# A nanobody against ThiS

The target was the thiamine biosynthesis protein ThiS from Corynebacterium bovis.

Target sequence: MERMMICTDVNGEEHCVEPATTVAELVGGIVDSTRGIAVAVDGRVLPRDRWSETLGDLRPESVDILTVVQGG

Starting nanobody, numbered sequentially along the chain: QVQLQESGGGLVQPGGSLRLSCAASGRTFSTPYMGWFRQAPGKGREFVASINWRTGATDYTDSVKGRFTISRDNAKNTMYLQMNNLKPEDTATYYCARGTALTDDGSLLLFIHWGQGTQVTVSS

Predicted starting complex, target first:
Amino acid sequence: MERMMICTDVNGEEHCVEPATTVAELVGGIVDSTRGIAVAVDGRVLPRDRWSETLGDLRPESVDILTVVQGG
Amino acid sequence: QVQLQESGGGLVQPGGSLRLSCAASGRTFSTPYMGWFRQAPGKGREFVASINWRTGATDYTDSVKGRFTISRDNAKNTMYLQMNNLKPEDTATYYCARGTALTDDGSLLLFIHWGQGTQVTVSS
């Protein structure tokens, strides 16, 4: 059985995961806390209620993880 | 930054053997997995094998079990893939990468930090 990966650029660096991996799992593996972050998939913000979607379904070319910082 | 350099690819006849090497510069505890992947022209990237650098635990895709062996040399900071009984369908560019587990039991892995690839061609 072939184990084909889903590979996508995350903040400009290639990341590969198995197709069943959710956006929440991918992001959780990269950041220490999801507080104050936004995720864009192929240039469009992915609302937090869609983070249960899998990389196999989304098949993104890019994922941008953005930290929202309030002015201090 | 982790840098990875693959070597050992080449042209071999069916049934032949090759040993790939992946030399890593630097060590990070955040990416304790290393893996081998392959990509044939016009196809996606396929997982081949992985090893947990800390525990030695290994995993293989079904089509290479019994023929390929992943190993590590901690003193040289180098991972190997011994490929025996090579077949034409093993023809691909082989990449090494470092990774981390997305689950506590290691059932889902994330691979980042990639080498540039080494070509393996199996043809008579």

The structures and all effects on binding come from prediction, so they are best taken as informed guesses rather than measurements.

## CDR3 at the target's strand and helix

The first mutant was L110Y. Leu110, in the binder's CDR3 loop, rested against the target's His15 and Val17, on a strand, and Leu26, on a helix. The modelled interface deteriorated sharply, and no reliable pose emerged. Tyrosine's rigid ring and polar tip may have fitted poorly into this largely nonpolar spot.

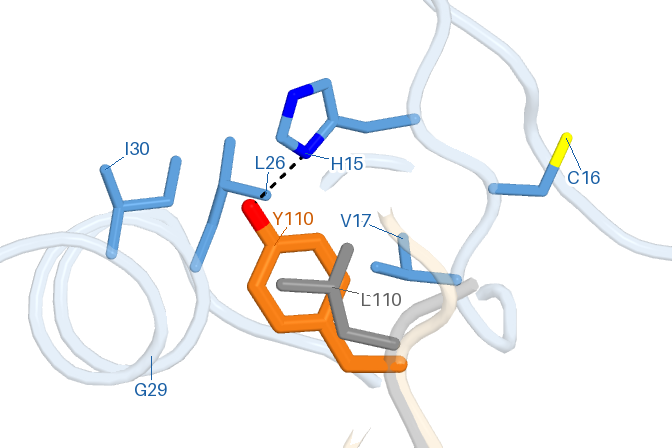
L110Y near the target's His15, Val17 and Leu26, with the old side chain gray, the new one orange and target residues blue. In every panel, a dashed line is a polar contact in that particular model; the text follows the consensus of the predictions, so the two can differ.

L110F+F111W replaced the same leucine along with the binder's Phe111, whose backbone hydrogen-bonded to that of the target's Cys16. This mutant was expected to be a much weaker binder, and its placement was uncertain. Both replacements added bulk, so crowding was plausible, though either could have been responsible.

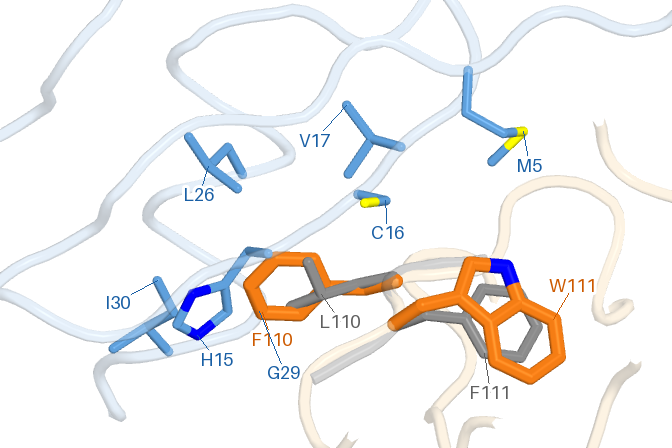
L110F+F111W beside the target's Met5, His15, Cys16, Val17 and Leu26.

## Contacts with the target's Arg3 and Glu25

In D59E+L109Q, the binder's CDR2 residue Asp59 had formed a salt bridge with the target's Arg3, while Leu109 had only grazed the target's Cys16, Val17 and Glu18. The result was a large predicted loss, without a dependable pose. Glutamate kept the charge but may have reached too far, although its effect could not be separated from the glutamine's.

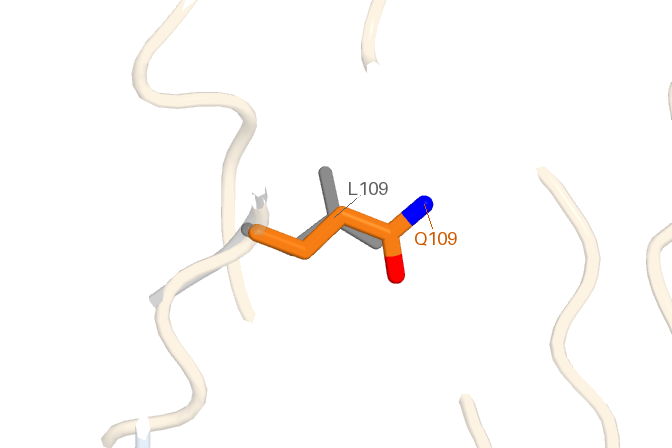
L109Q, with no target residue near enough to be drawn.

L102H altered a CDR3 leucine that lay against Glu25 of the target's helix. It came out far behind in the prediction and could not be placed with confidence. Histidine might seem a natural partner for glutamate, but leucine's shape perhaps mattered more here.

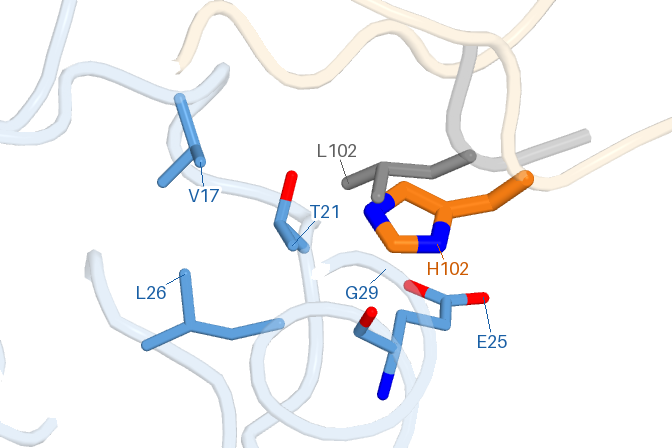
L102H near the target's Val17, Thr21, Glu25 and Leu26.

## CDR3 around the target's Val17 and Leu26

L110G removed the binder side chain that touched the target's His15, Val17 and Leu26. The modelled interface deteriorated badly, leaving no trustworthy pose. Glycine probably left a gap and loosened the loop, so relieving bulk was no remedy.

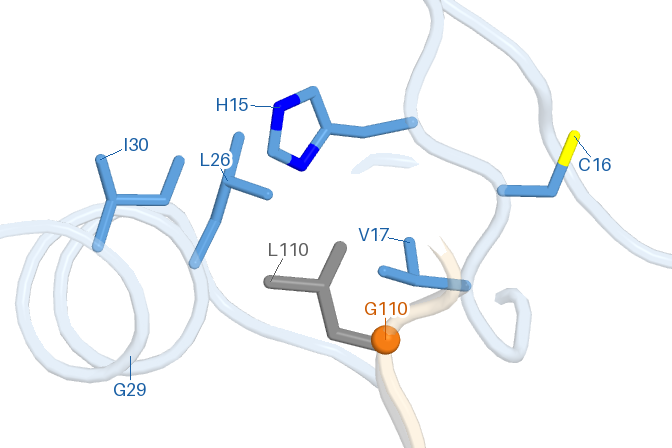
L110G facing the target's His15, Val17, Leu26 and Ile30.

L110R put a long, positive side chain in place of that same leucine. This mutant was expected to be a weaker binder. The nanobody took a different pose, in which Arg110 formed a salt bridge with the target's Asp64 and leaned on Leu66. The original patch presumably could not accommodate the charge, and the new contacts did not compensate.

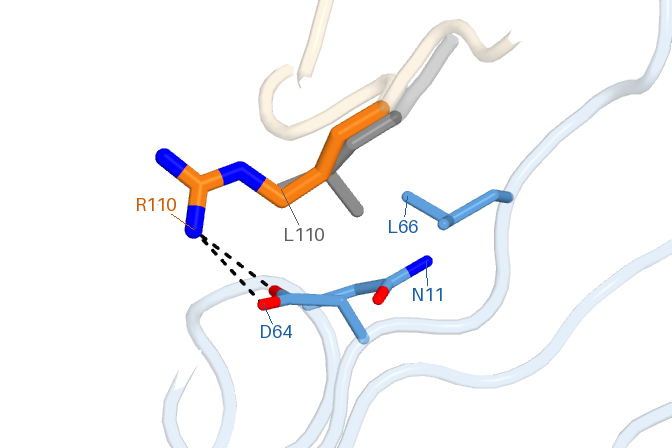
L110R with the target's Asn11, Asp64 and Leu66, the two binders superimposed.

L109F+L110V enlarged the binder's lightly engaged Leu109 and shortened Leu110, which met both strand and helix. A large predicted loss followed, with no credible pose. Valine may have been too short, but the phenylalanine could also have contributed.

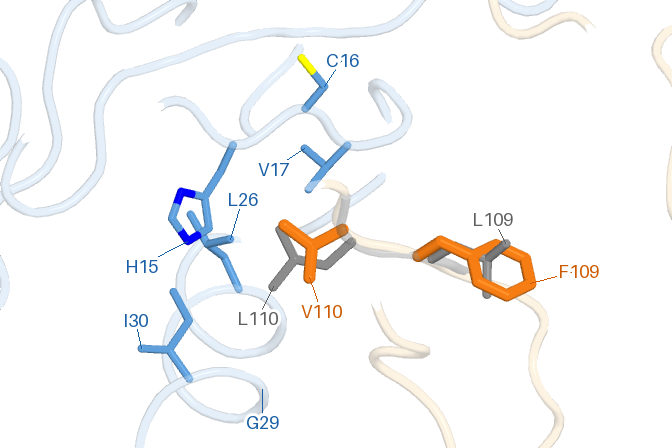
L109F+L110V near the target's His15, Cys16, Val17 and Leu26.

D59N+L102I removed the binder's charge opposite the target's Arg3 and reshaped the leucine beside Glu25. The pair came out far behind in the prediction, with its position unresolved. Losing the salt bridge or branching the side chain nearer the backbone could each have explained this. The starting nanobody remained the best design so far.

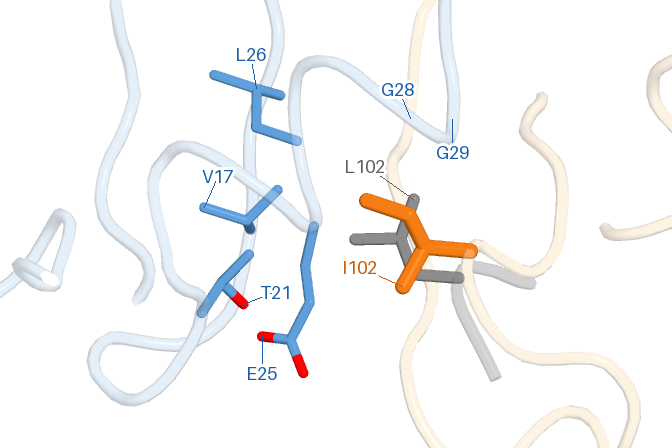
L102I near the target's Val17, Thr21, Glu25 and Leu26, superimposed on the earlier design.

## CDR3 along the target's His15 to Glu18

I112F replaced a binder isoleucine that sat against the target's His15. The modelled interface improved, and this became the best design so far. Phe112 touched the same histidine, perhaps more favorably with its flat ring, but the unchanged partner left the reason unclear.

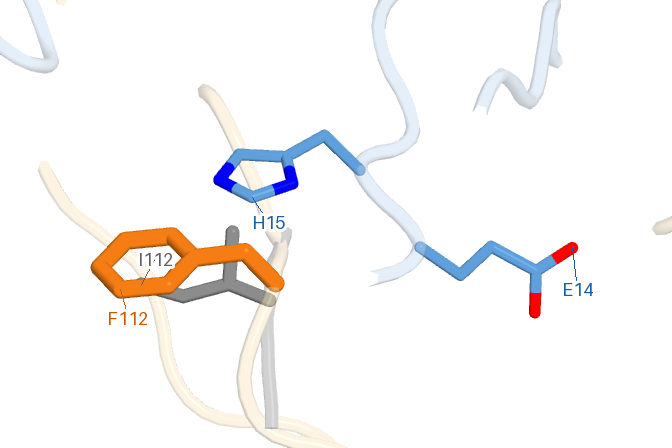
I112F beside the target's Glu14 and His15.

With Phe112 carried forward, L109G stripped away a side chain that only brushed the target's Cys16 and Val17. The mutant was expected to be a far weaker binder. Gly109 still brushed both, but the binder's Trp114 lost a hydrogen bond to the backbone of the target's Glu14. A more flexible loop may have unsettled contacts several residues away.

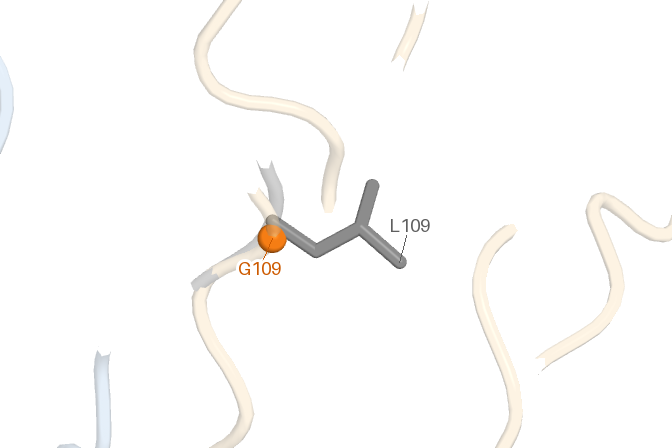
L109G, with no target residue within drawing range.

L109R gave that same lightly touching position a positive charge. It brought a large predicted gain and joined Phe112 in the best design so far. Arg109 made a salt bridge and a backbone hydrogen bond with the target's Glu18, and the binder's Leu108 gained contact with Ala20. Arginine's reach and charge probably turned a marginal position into an anchor, outweighing any repulsion from the target's nearby Arg3.

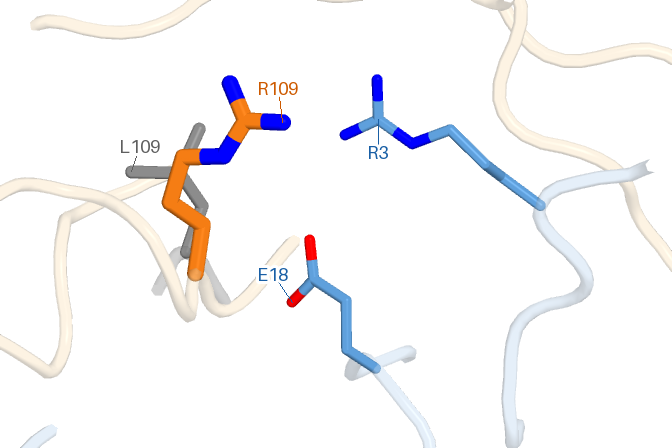
L109R with the target's Arg3 and Glu18.

## CDR3 around the target's Ala20, Glu25 and His15

L102G+F111I changed the binder's leucine against the target's Glu25 and its phenylalanine paired, backbone to backbone, with Cys16. The modelled interface deteriorated severely, and no convincing pose was found. Isoleucine could in principle make the same backbone bond, but either smaller side chain might have left the loop less well supported.

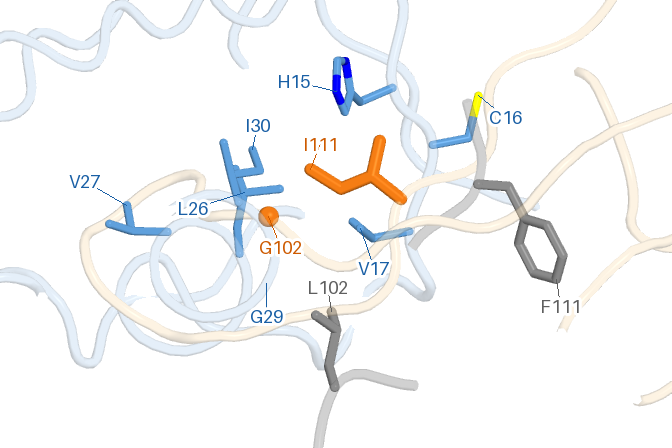
L102G+F111I near the target's His15, Cys16, Val17 and Leu26, superimposed on the earlier design.

L102M exchanged the leucine beside the target's Glu25 for a longer, more flexible nonpolar residue. It came out far behind in the prediction. Yet Met102 touched the target's Val17 and Thr21 as well as Glu25, and the binder's Leu110 reached Gly29, while Leu108 lost Ala20. The contacts did not readily explain so large a drop, though a need for leucine's particular shape would fit every mutant at 102.

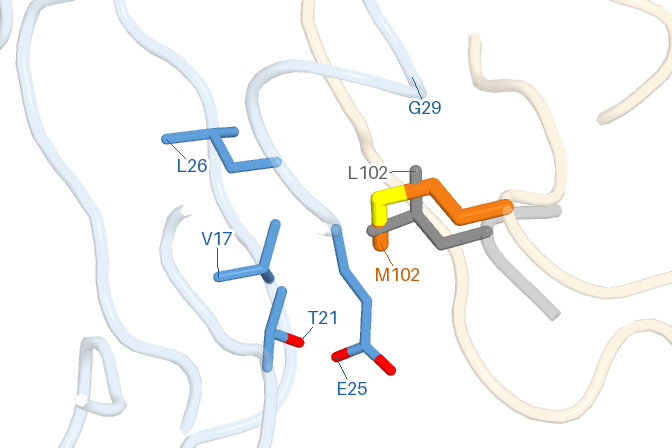
L102M among the target's Val17, Thr21, Glu25, Leu26 and Gly29.

L108E+F112N replaced the binder's Leu108, which lay on the target's Glu18 and Ala20, and Phe112, which lay on His15. The predicted loss was large, and the pose was unreliable. A negative charge near the target's Glu18 and Glu25 may have been repelled, or asparagine may have covered His15 poorly.

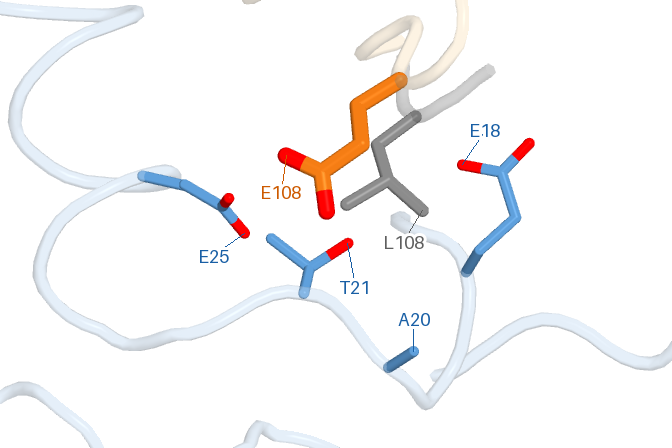
L108E near the target's Glu18, Ala20, Thr21 and Glu25, superimposed on the earlier design.

D59G+F112I removed the aspartate paired with the target's Arg3 and restored the original isoleucine against His15. This mutant was expected to be a much weaker binder, with no secure placement. Since isoleucine had served in the starting complex, the lost salt bridge was the likelier cause, though it was not tested alone.

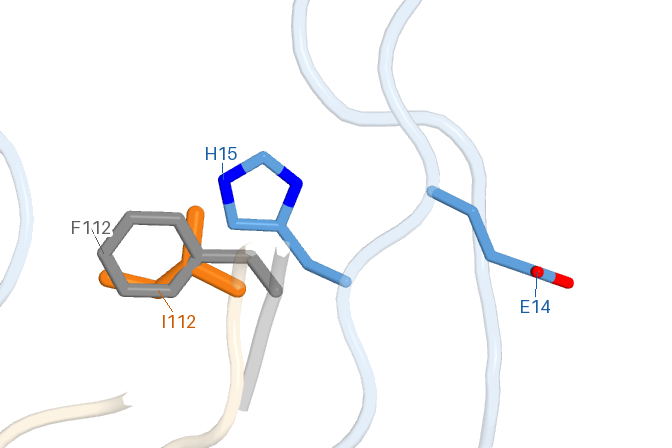
F112I beside the target's Glu14 and His15, superimposed on the earlier design.

L108R+F112Q changed the leucine on the target's Glu18 and Ala20 together with the phenylalanine on His15. It came out ahead in the prediction, and both replacements were kept. Arg108 lay along the target's Ala20, Thr21 and Glu25, forming a salt bridge with Glu25. Gln112 still touched His15, and the binder's Leu110 gained contact with Gly29. Charge pairing was an appealing explanation, consistent with the glutamate mutant at 108, but neither replacement could be credited alone.

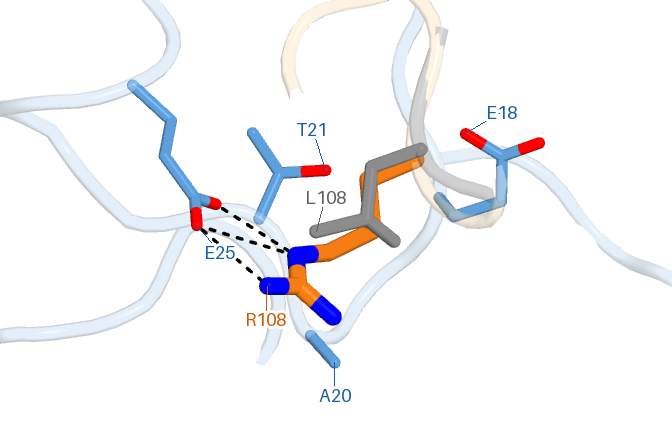
L108R with the target's Glu18, Ala20, Thr21 and Glu25.

## The whole interface

The best design overall carried L108R+L109R+I112Q. It had a confidently modelled interface and was expected to be a much stronger binder than the starting nanobody.

Final sequence: QVQLQESGGGLVQPGGSLRLSCAASGRTFSTPYMGWFRQAPGKGREFVASINWRTGATDYTDSVKGRFTISRDNAKNTMYLQMNNLKPEDTATYYCARGTALTDDGSRRLFQHWGQGTQVTVSS

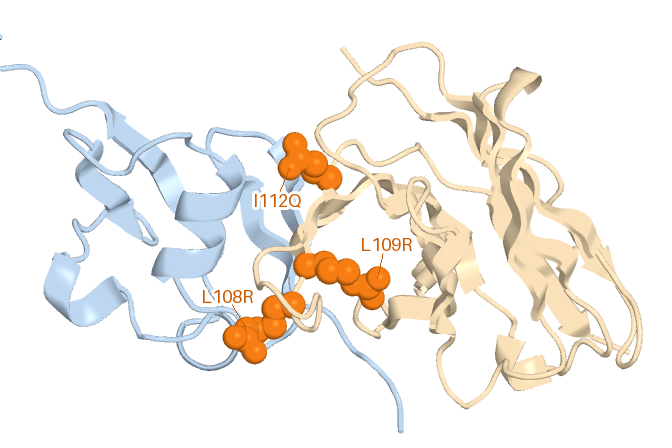
The final complex, with the target pale blue, the binder pale orange and the side chains that differ from the start as orange spheres.

The predictions favored keeping the binder's backbone hydrogen bonds, from Arg45 to the target's Met5, Phe47 to Arg3, and Phe111 to Cys16. The framework, never varied, also supplied Phe37 against Met5, Arg45's salt bridge with Glu14, and Trp114 against Glu14 and Cys16.

Among the binder's other side chains, they favored leucine at 110, finally nestled against the target's His15, Val17, Gly29 and Ile30, and leucine at 102, beside Glu25. They also favored opposite charges across the interface: most clearly Arg109 facing the target's Glu18, and more tentatively Arg108 facing Glu25 and Asp59 facing Arg3, since neither 108 nor 59 was changed alone. Position 112 appeared more tolerant, with phenylalanine preferred to isoleucine against His15, and glutamine acceptable alongside Arg108.

The predictions argued against rings, charge or shorter side chains at 110, against replacing Leu102, and against glycine at 109. On evidence from paired replacements only, they also discouraged a negative charge at 108 and changes to Asp59 or Phe111.